# Reshaping a nanobody against a DUF3343 protein

The target was a DUF3343 domain-containing protein from Eubacteriales.

Target sequence: MRRPELEYLLTFSSFYKAMYARDKLMEQGIHSKQQRVPTQLLRTCGQALLVTGYDLQRIIAVLSENQISTRGIFQAVTSNGTKEYQHI

Starting nanobody, numbered sequentially rather than by an antibody scheme: QVQLVESGGGLVQAGGSLRLSCAASGFTGPIYFMAWYRQAPGKQRELVAAIDDDGETGYADFVKGRFTISRGNAKNTVYLQMNSLSVEDTAVYYCATDLEDEDYPQEMYWGQGTQVTVSS

Structure prediction before any mutation:
């Protein structure tokens, strides 16, 4: 059975954009972890923020308020005990 | 225990220059990036410049080309060359770093800061 989770990867074109986004999320109490984008998700190198336990709409509101664009957002989905990320 | 030590702060006239240095030691793993933040009295700490392990750099919009971040030959040292300083640049400047292998949520390592004061 497939189960979507409150876990997102926010992807960015540069590490600086990811850092700026992380800082703005933290100002609103949204914790994250900056990491490289897994090559399985995107063929090009990139930066991501892992954000767990928060509603997507809240995350997007912070990004929008700070003029932050992403390369894409992926949501964790658990299927047969395996976690995968789906583009949303 | 990771330690970051900043130096190079001081008092400078508006229009002048300073070069900040940060040396990091005590790593348990590879450094992901090094960055400079600043905090003026009564304001939130803000990102100034950052450089990653591949040498890619990024700057806040308020820098407007006046500052340059760079790494030393050993990848455990970072510099911030600050030119054309104005009184609005007066702040405590902090060096910060992150390691690639940290668990969620990410915690950064911070130095104690170095004071930069720009007089008019």
């Amino acid at each position: 059975m497939r189960r979507p989770e409150l876990e997102y990867l926010l992807t960015f074109s540069s590490f600086y954009k990811a850092m700026y986004a992380r800082d703005k999320l933290m100002e609103q109490g949204i914790h994250s972890k900056q990491q490289r984008v897994p090559t399985q998700l995107l063929r090009t190198c990139g930066q991501a923020l892992l954000v767990t336990g928060y509603d997507l709409q809240r995350i997007i509101a912070v990004l929008s308020e700070n003029q932050i664009s992403t390369r894409g957002i992926f949501q964790a989905v658990t299927s047969n005990g395996t976690k995968e990320y789906q583009h949303i | 225990q990771v330690q970051l030590v900043e130096s190079g702060g001081g008092l400078v006239q508006a229009g002048g220059s300073l070069r900040l240095s940060c040396a990091a030691s005590g790593f348990t793993g590879p450094i992901y990036f090094m960055a400079w933040y600043r905090q003026a009295p009564g304001k939130q700490r803000e990102l100034v410049a950052a450089i990653d392990d591949d040498g890619e750099t990024g700057y806040a919009d308020f820098v407007k080309g006046r500052f340059t971040i760079s790494r030393g030959n050993a990848k455990n040292t970072v510099y911030l060359q600050m030119n054309s300083l104005s009184v609005e640049d007066t702040a405590v400047y902090y060096c910060a770093t992150d390691l690639e292998d940290e668990d969620y949520p990410q915690e950064m390592y911070w130095g104690q800061g170095t004071q930069v004061t720009v007089s008019s």

None of these binders was made or tested; every structure and binding effect was predicted.

## CDR3 and the target's R22, S32 and K33

We began with G to A at position 58 and Q to G at position 106 of the binder. Predicted affinity held about level, so the starting nanobody remained the working design. The new methyl group at 58 rested against the target's F15 and Y16. Glycine gave up glutamine's side-chain hydrogen bonds to target R22 and Q34, but bonded to R22 and S32 through its backbone, so gains and losses may have cancelled.

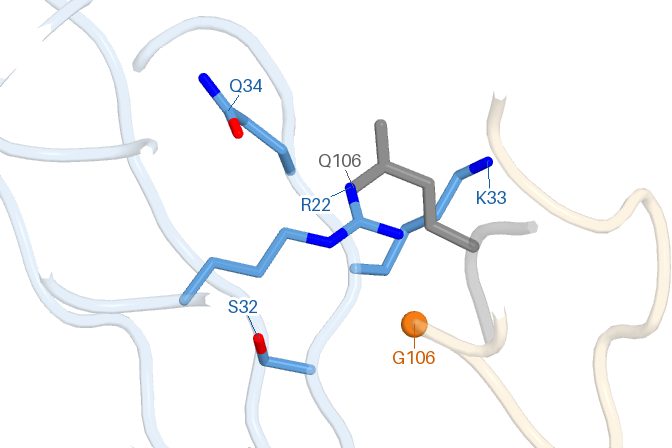
Q to G at position 106, with the old residue in gray, the new in orange, and target R22, S32, K33 and Q34 in blue. In every panel, a dashed line is a polar contact in that particular model; the description keeps to bonds found in a majority of the models.

The second step paired F to L at position 33 with Q to G at position 106. It performed about the same in silico and was not kept. Leucine preserved the contact with target M19 and reached Q34, while glycine's backbone again held target R22. An aromatic ring at 33 appeared dispensable.

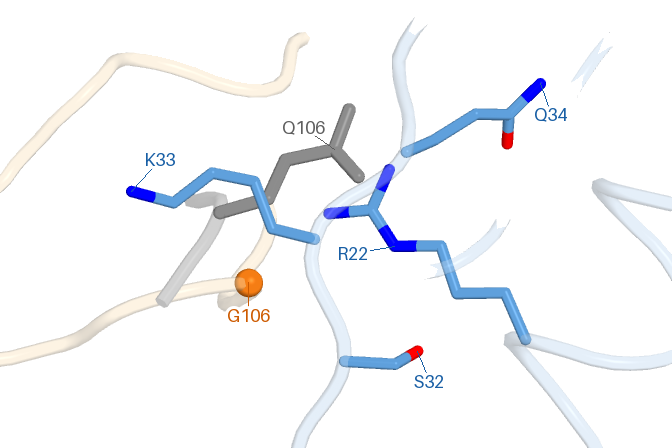
Q to G at position 106, beside target R22 and Q34.

Next came G to A at position 58, D to P at 103, P to F at 105 and Q to G at 106. Predicted affinity hardly moved, and the working design stood. Alanine again met target F15 and Y16, and glycine bonded to the backbone of target S32. Positions 103 and 105 had little contact before or after, which may explain the tolerance.

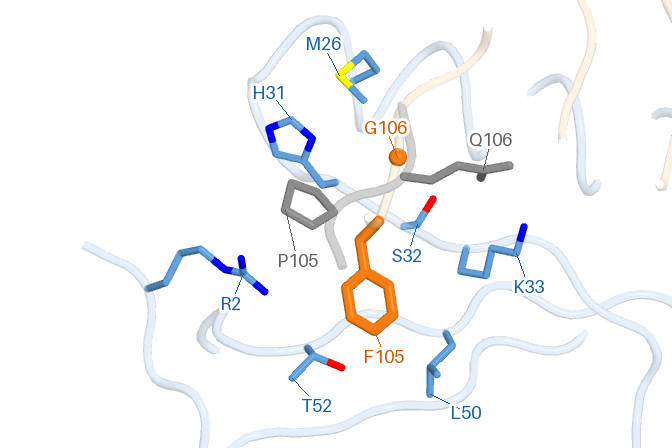
Q to G at position 106 and P to F at 105, near target H31 and S32, with the old binder overlaid on the new pose.

With D to W at position 103 and Y to P at position 104, predicted affinity fell sharply. The tyrosine had lain against target S32, K33, L50 and T52, hydrogen bonding to the backbone of H31 and T52. Proline lacks the aromatic ring and hydroxyl for that, but the variant could not be placed reliably, so the cause stayed uncertain.

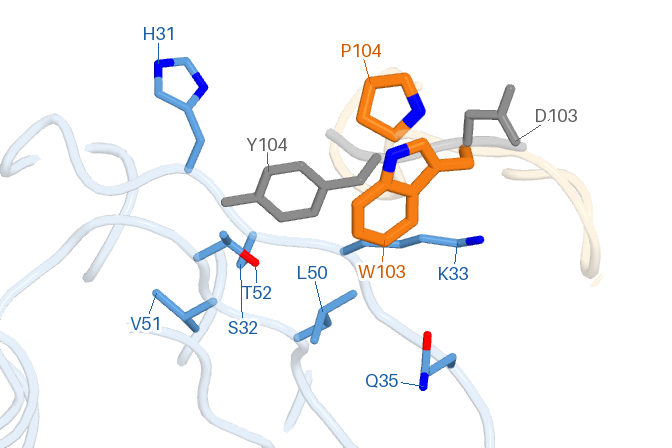
D to W at position 103 and Y to P at 104, laid onto the earlier pose near target H31, K33 and T52.

## CDR2 at the target's F15 and M19, and the CDR3 tip

The fifth step combined F to Y at position 33, A to K at 50, E to G at 100 and E to I at 102. This variant badly underperformed in silico, and no trustworthy complex emerged. The binder's A50 had sat against target F15 and M19, a greasy patch probably ill suited to lysine. Removing the salt bridge from binder E100 to target R36 could also have mattered.

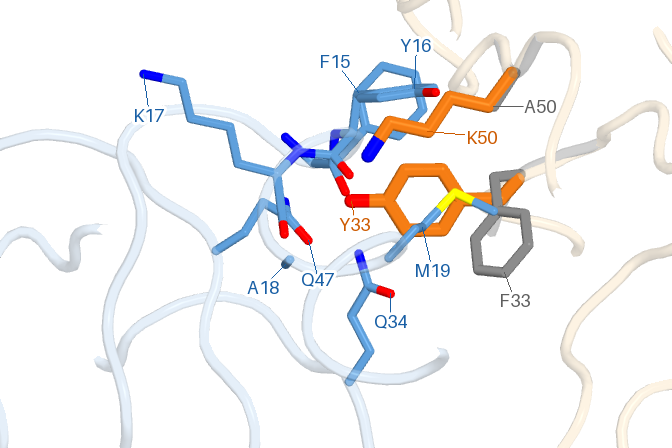
F to Y at position 33 and A to K at 50, laid onto the earlier pose near target F15 and M19.

Then came A to R at position 50 and E to R at position 56. Predicted affinity fell steeply, again without a dependable structure. Both original residues had touched target F15, and long, positive side chains plausibly crowded that ring.

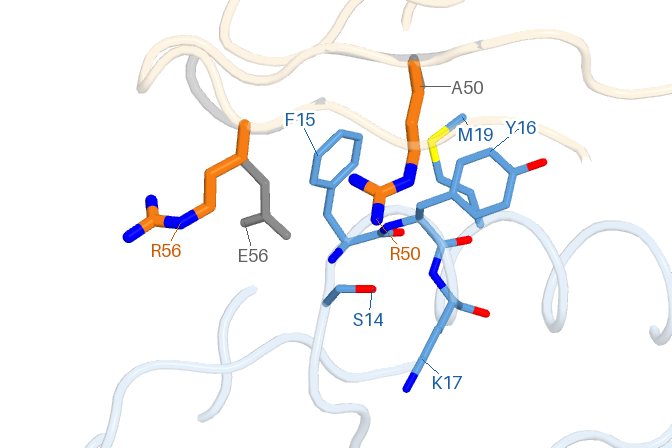
A to R at position 50 and E to R at 56, laid onto the earlier pose near target F15, Y16 and M19.

A variant with F to K at position 33 and Y to F at position 104 underperformed in silico. Lysine still reached target M19, but brought its charge near target R22, a likely repulsion. Phenylalanine, lacking tyrosine's hydroxyl, lost the bonds to target H31 and T52 and kept no lasting contact.

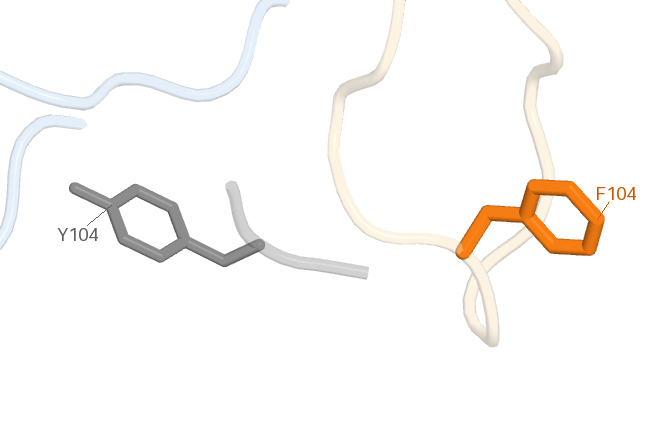
Y to F at position 104, with the old binder overlaid on the new pose and no target residue near enough to draw.

The eighth step made D to F at position 52, E to Y at 56, Y to F at 104 and M to F at 108. The fall in predicted affinity was large. The binder's D52 and E56 had flanked target F15, and rings there may have been too bulky, though with no reliable placement this remained a guess.

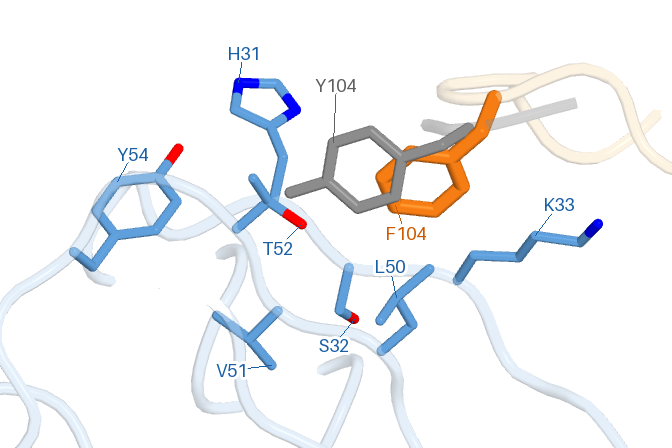
Y to F at position 104, laid onto the earlier pose near target H31, L50 and T52.

After E to D at position 56 and P to L at position 105, predicted affinity fell. The shorter acid only grazed target F15, and leucine found no steady partner. Nearby, CDR3 lost hydrogen bonds to target H31 and R22, perhaps because the loop had shifted.

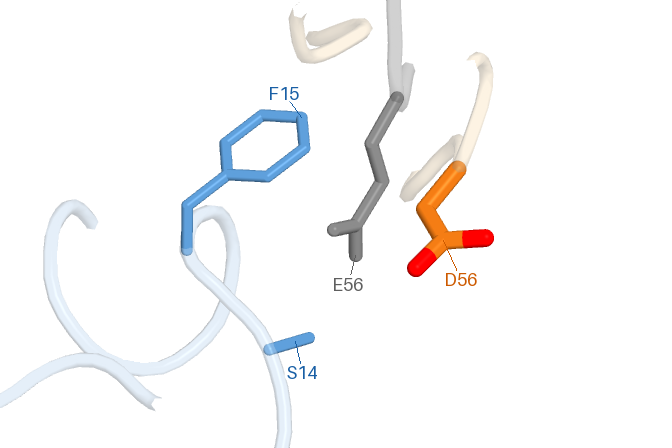
E to D at position 56, beside target S14 and F15.

The tenth step, E to K at position 100 with P to Y at position 105, underperformed in silico. The salt bridge from position 100 to target R36 disappeared, and tyrosine made no stable contact. The whole binder moved, and its Y32 lost a hydrogen bond to target Q47.

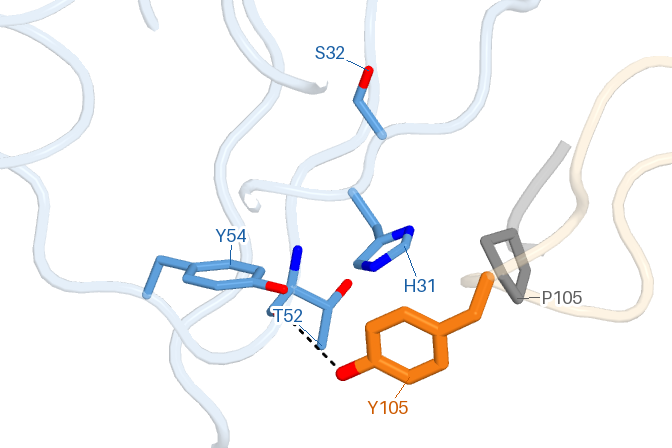
P to Y at position 105, with target H31, S32 and T52.

## Around the target's R22, Q34 and R36

Still on the starting nanobody, we came to D to Q at position 98 and Q to G at position 106. Predicted affinity rose, and this became the working design. Aspartate had only brushed target R22, whereas Q98 hydrogen bonded to it and to the backbone of target Q34, taking over the bonds of the old Q106. Glycine's backbone also held R22. Since earlier variants with G106 had merely tied, Q98 seemed important, though it was never tried alone.

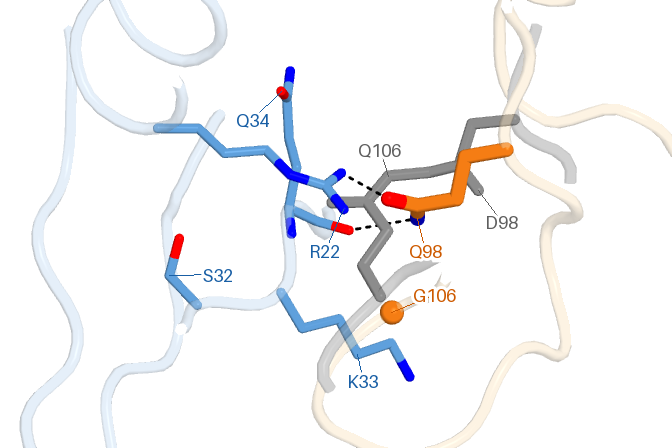
D to Q at position 98 and Q to G at 106, beside target R22 and Q34.

From there, Y to P at position 32 with D to Y at position 53 underperformed in silico. The binder's Y32 had lain along target Q34, Q35 and R36 and bonded to Q47, while its D53 had formed a salt bridge with R36. Neither replacement kept a steady contact, which probably explained the loss.

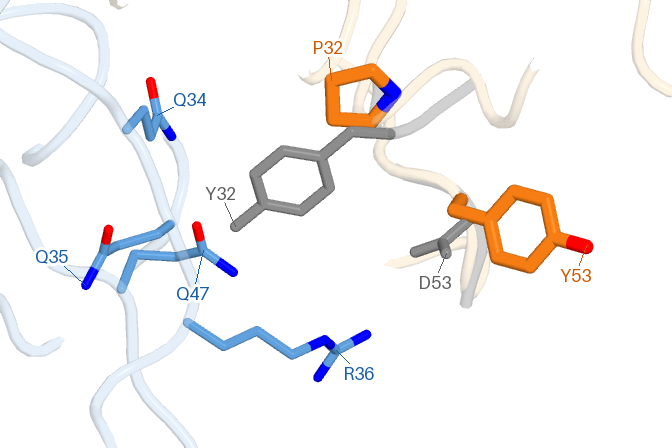
Y to P at position 32 and D to Y at 53, near target Q34, R36 and Q47.

The next pair was Y to P at position 59 and G to E at position 106. Predicted affinity fell far. Glutamate kept the backbone bond to target R22 and leaned on K33, while position 59 stayed marginal. However, binder E56 let go of target F15, and binder E102 lost its bond to K33. Proline may have distorted the strand next to E56.

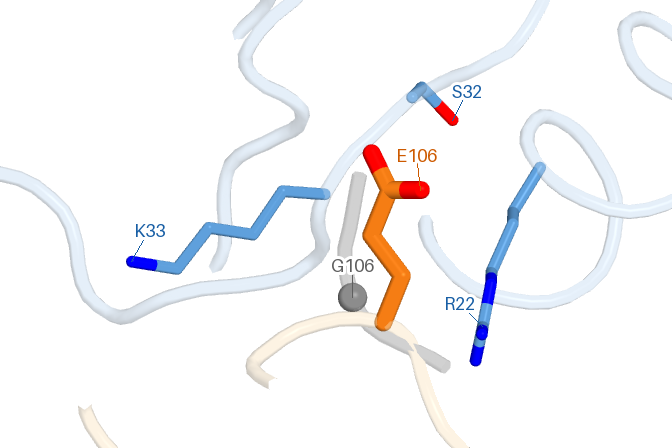
G to E at position 106, beside target R22, S32 and K33.

## The target's F15 helix and neighboring strands

With G to A at position 58 and P to S at position 105, the binder outperformed the working design in silico and took its place. Alanine settled against target F15 and Y16, where glycine had scarcely reached. Serine gave up proline's contact with target H31, and elsewhere binder D52 gained a hydrogen bond to target Q47. A58 had appeared in earlier ties, so any benefit from it probably depended on context.

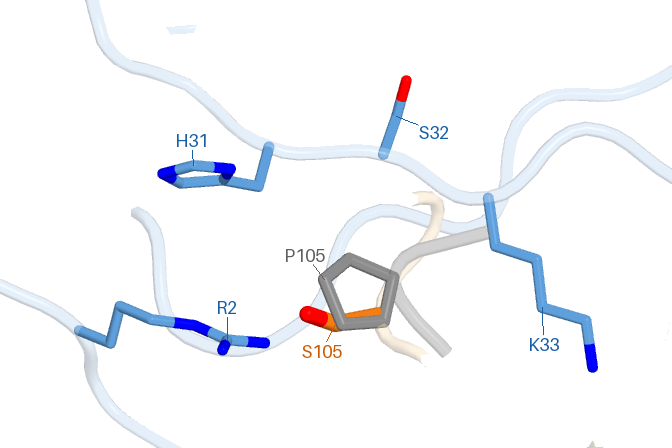
P to S at position 105, near target H31, S32 and K33.

Step fifteen brought A to W at position 50 and I to M at position 51. It underperformed heavily in silico and gave no credible complex. Alanine had sat directly against target F15, with position 51 hardly involved, so tryptophan's bulk was the likelier cause.

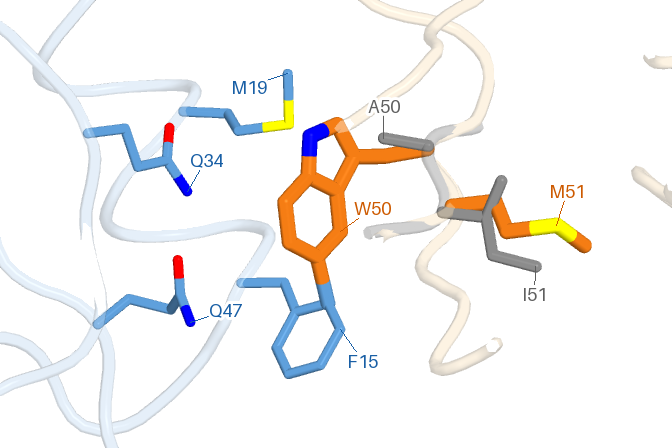
A to W at position 50 and I to M at 51, laid onto the earlier pose near target F15 and M19.

The following step joined F to L at position 33, E to K at 100, D to Y at 101 and Y to P at 104. Predicted affinity rose, and all four were carried forward. Leucine covered target F15, M19 and Q34 as phenylalanine had, and binder A50 regained M19. K100 made a backbone hydrogen bond to target K33, despite lying near the positive R36. By now binder E100 and Y104 had largely disengaged, perhaps explaining why replacements from earlier losing variants were tolerated. No single change could be credited.

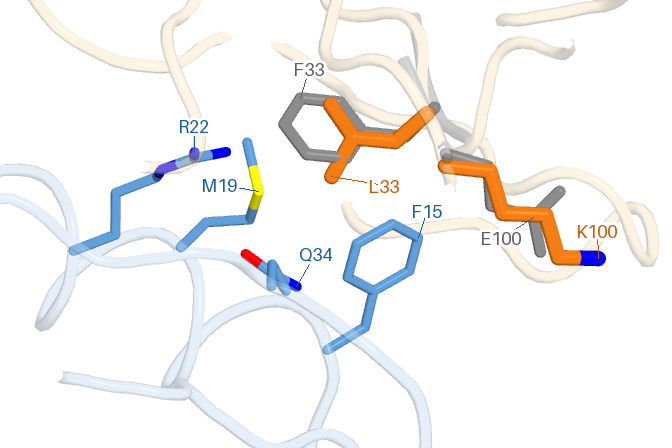
F to L at position 33 and E to K at 100, with target F15, M19, R22 and Q34.

On making G to F at position 29 and D to Q at position 52, we saw predicted affinity fall sharply. Position 29 had no steady contact either way. Glutamine kept aspartate's contacts with target F15 and Q47 but lost the salt bridge to R36, suggesting that the charge mattered.

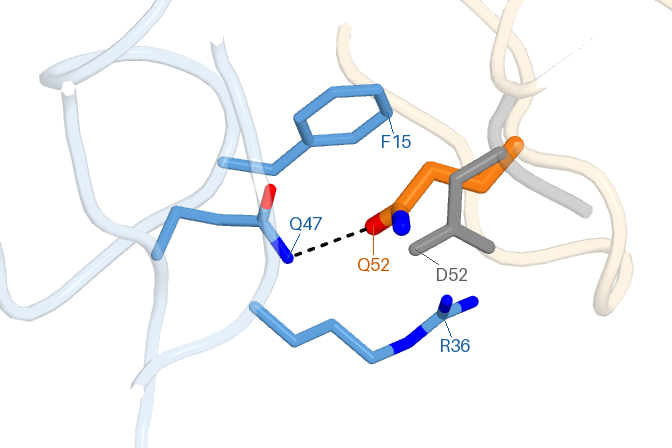
D to Q at position 52, among target F15, R36 and Q47.

A variant with A to I at position 50 and D to Y at position 54 underperformed by a wide margin in silico. Isoleucine touched target F15 and M19 as alanine had, and tyrosine lay against target R36 without the former salt bridge. Hydrogen bonds to target Q47 and R22 also vanished, so both added bulk and lost charge were plausible causes.

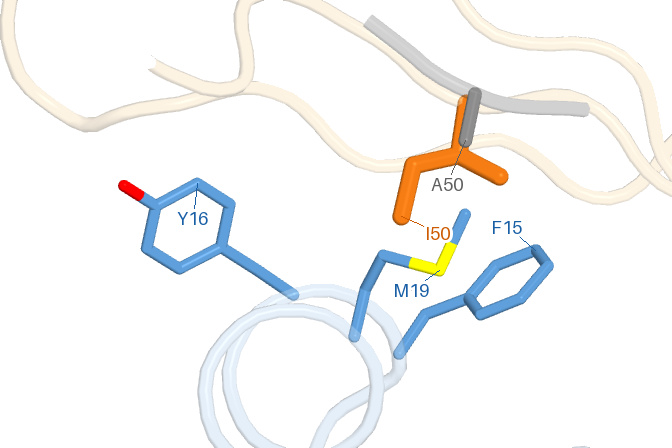
A to I at position 50, beside target F15, Y16 and M19.

## The whole interface

The best design came from step sixteen and far outperformed the start in silico, with a confidently predicted interface. It carried L33, A58, Q98, K100, Y101, P104, S105 and G106.

Final sequence: QVQLVESGGGLVQAGGSLRLSCAASGFTGPIYLMAWYRQAPGKQRELVAAIDDDGETAYADFVKGRFTISRGNAKNTVYLQMNSLSVEDTAVYYCATQLKYEDPSGEMYWGQGTQVTVSS

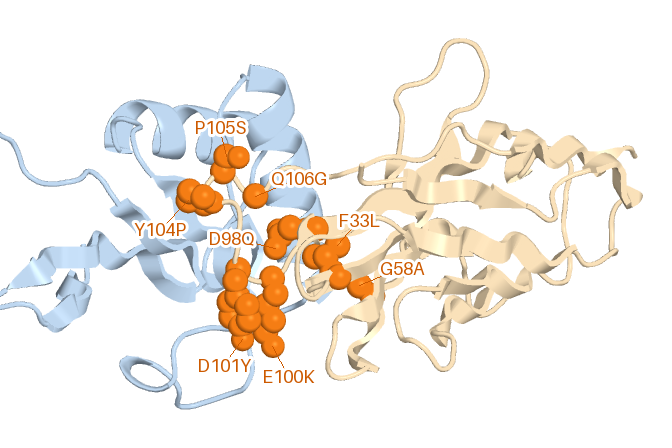
The final complex, with the target pale blue, the binder pale orange and side chains changed from the start as orange spheres.

The predictions favored compact nonpolar side chains over the target's F15, Y16 and M19, supplied by binder L33, L47, A50 and A58. Around target R36 they favored acids at 52, 53 and 54, with binder Y32 lying along the strand and bonding to target Q47. At target R22 they favored glutamine at 98 paired with glycine at 106, while binder Y37 hydrogen bonded to target D23.

Although replacements always came in groups, the predictions argued against enlarging A50, stripping charge from the CDR2 acids, putting lysine at 33, or putting proline at 32 or 59. They allowed Y104 to be replaced only once it had lost its hold on the target.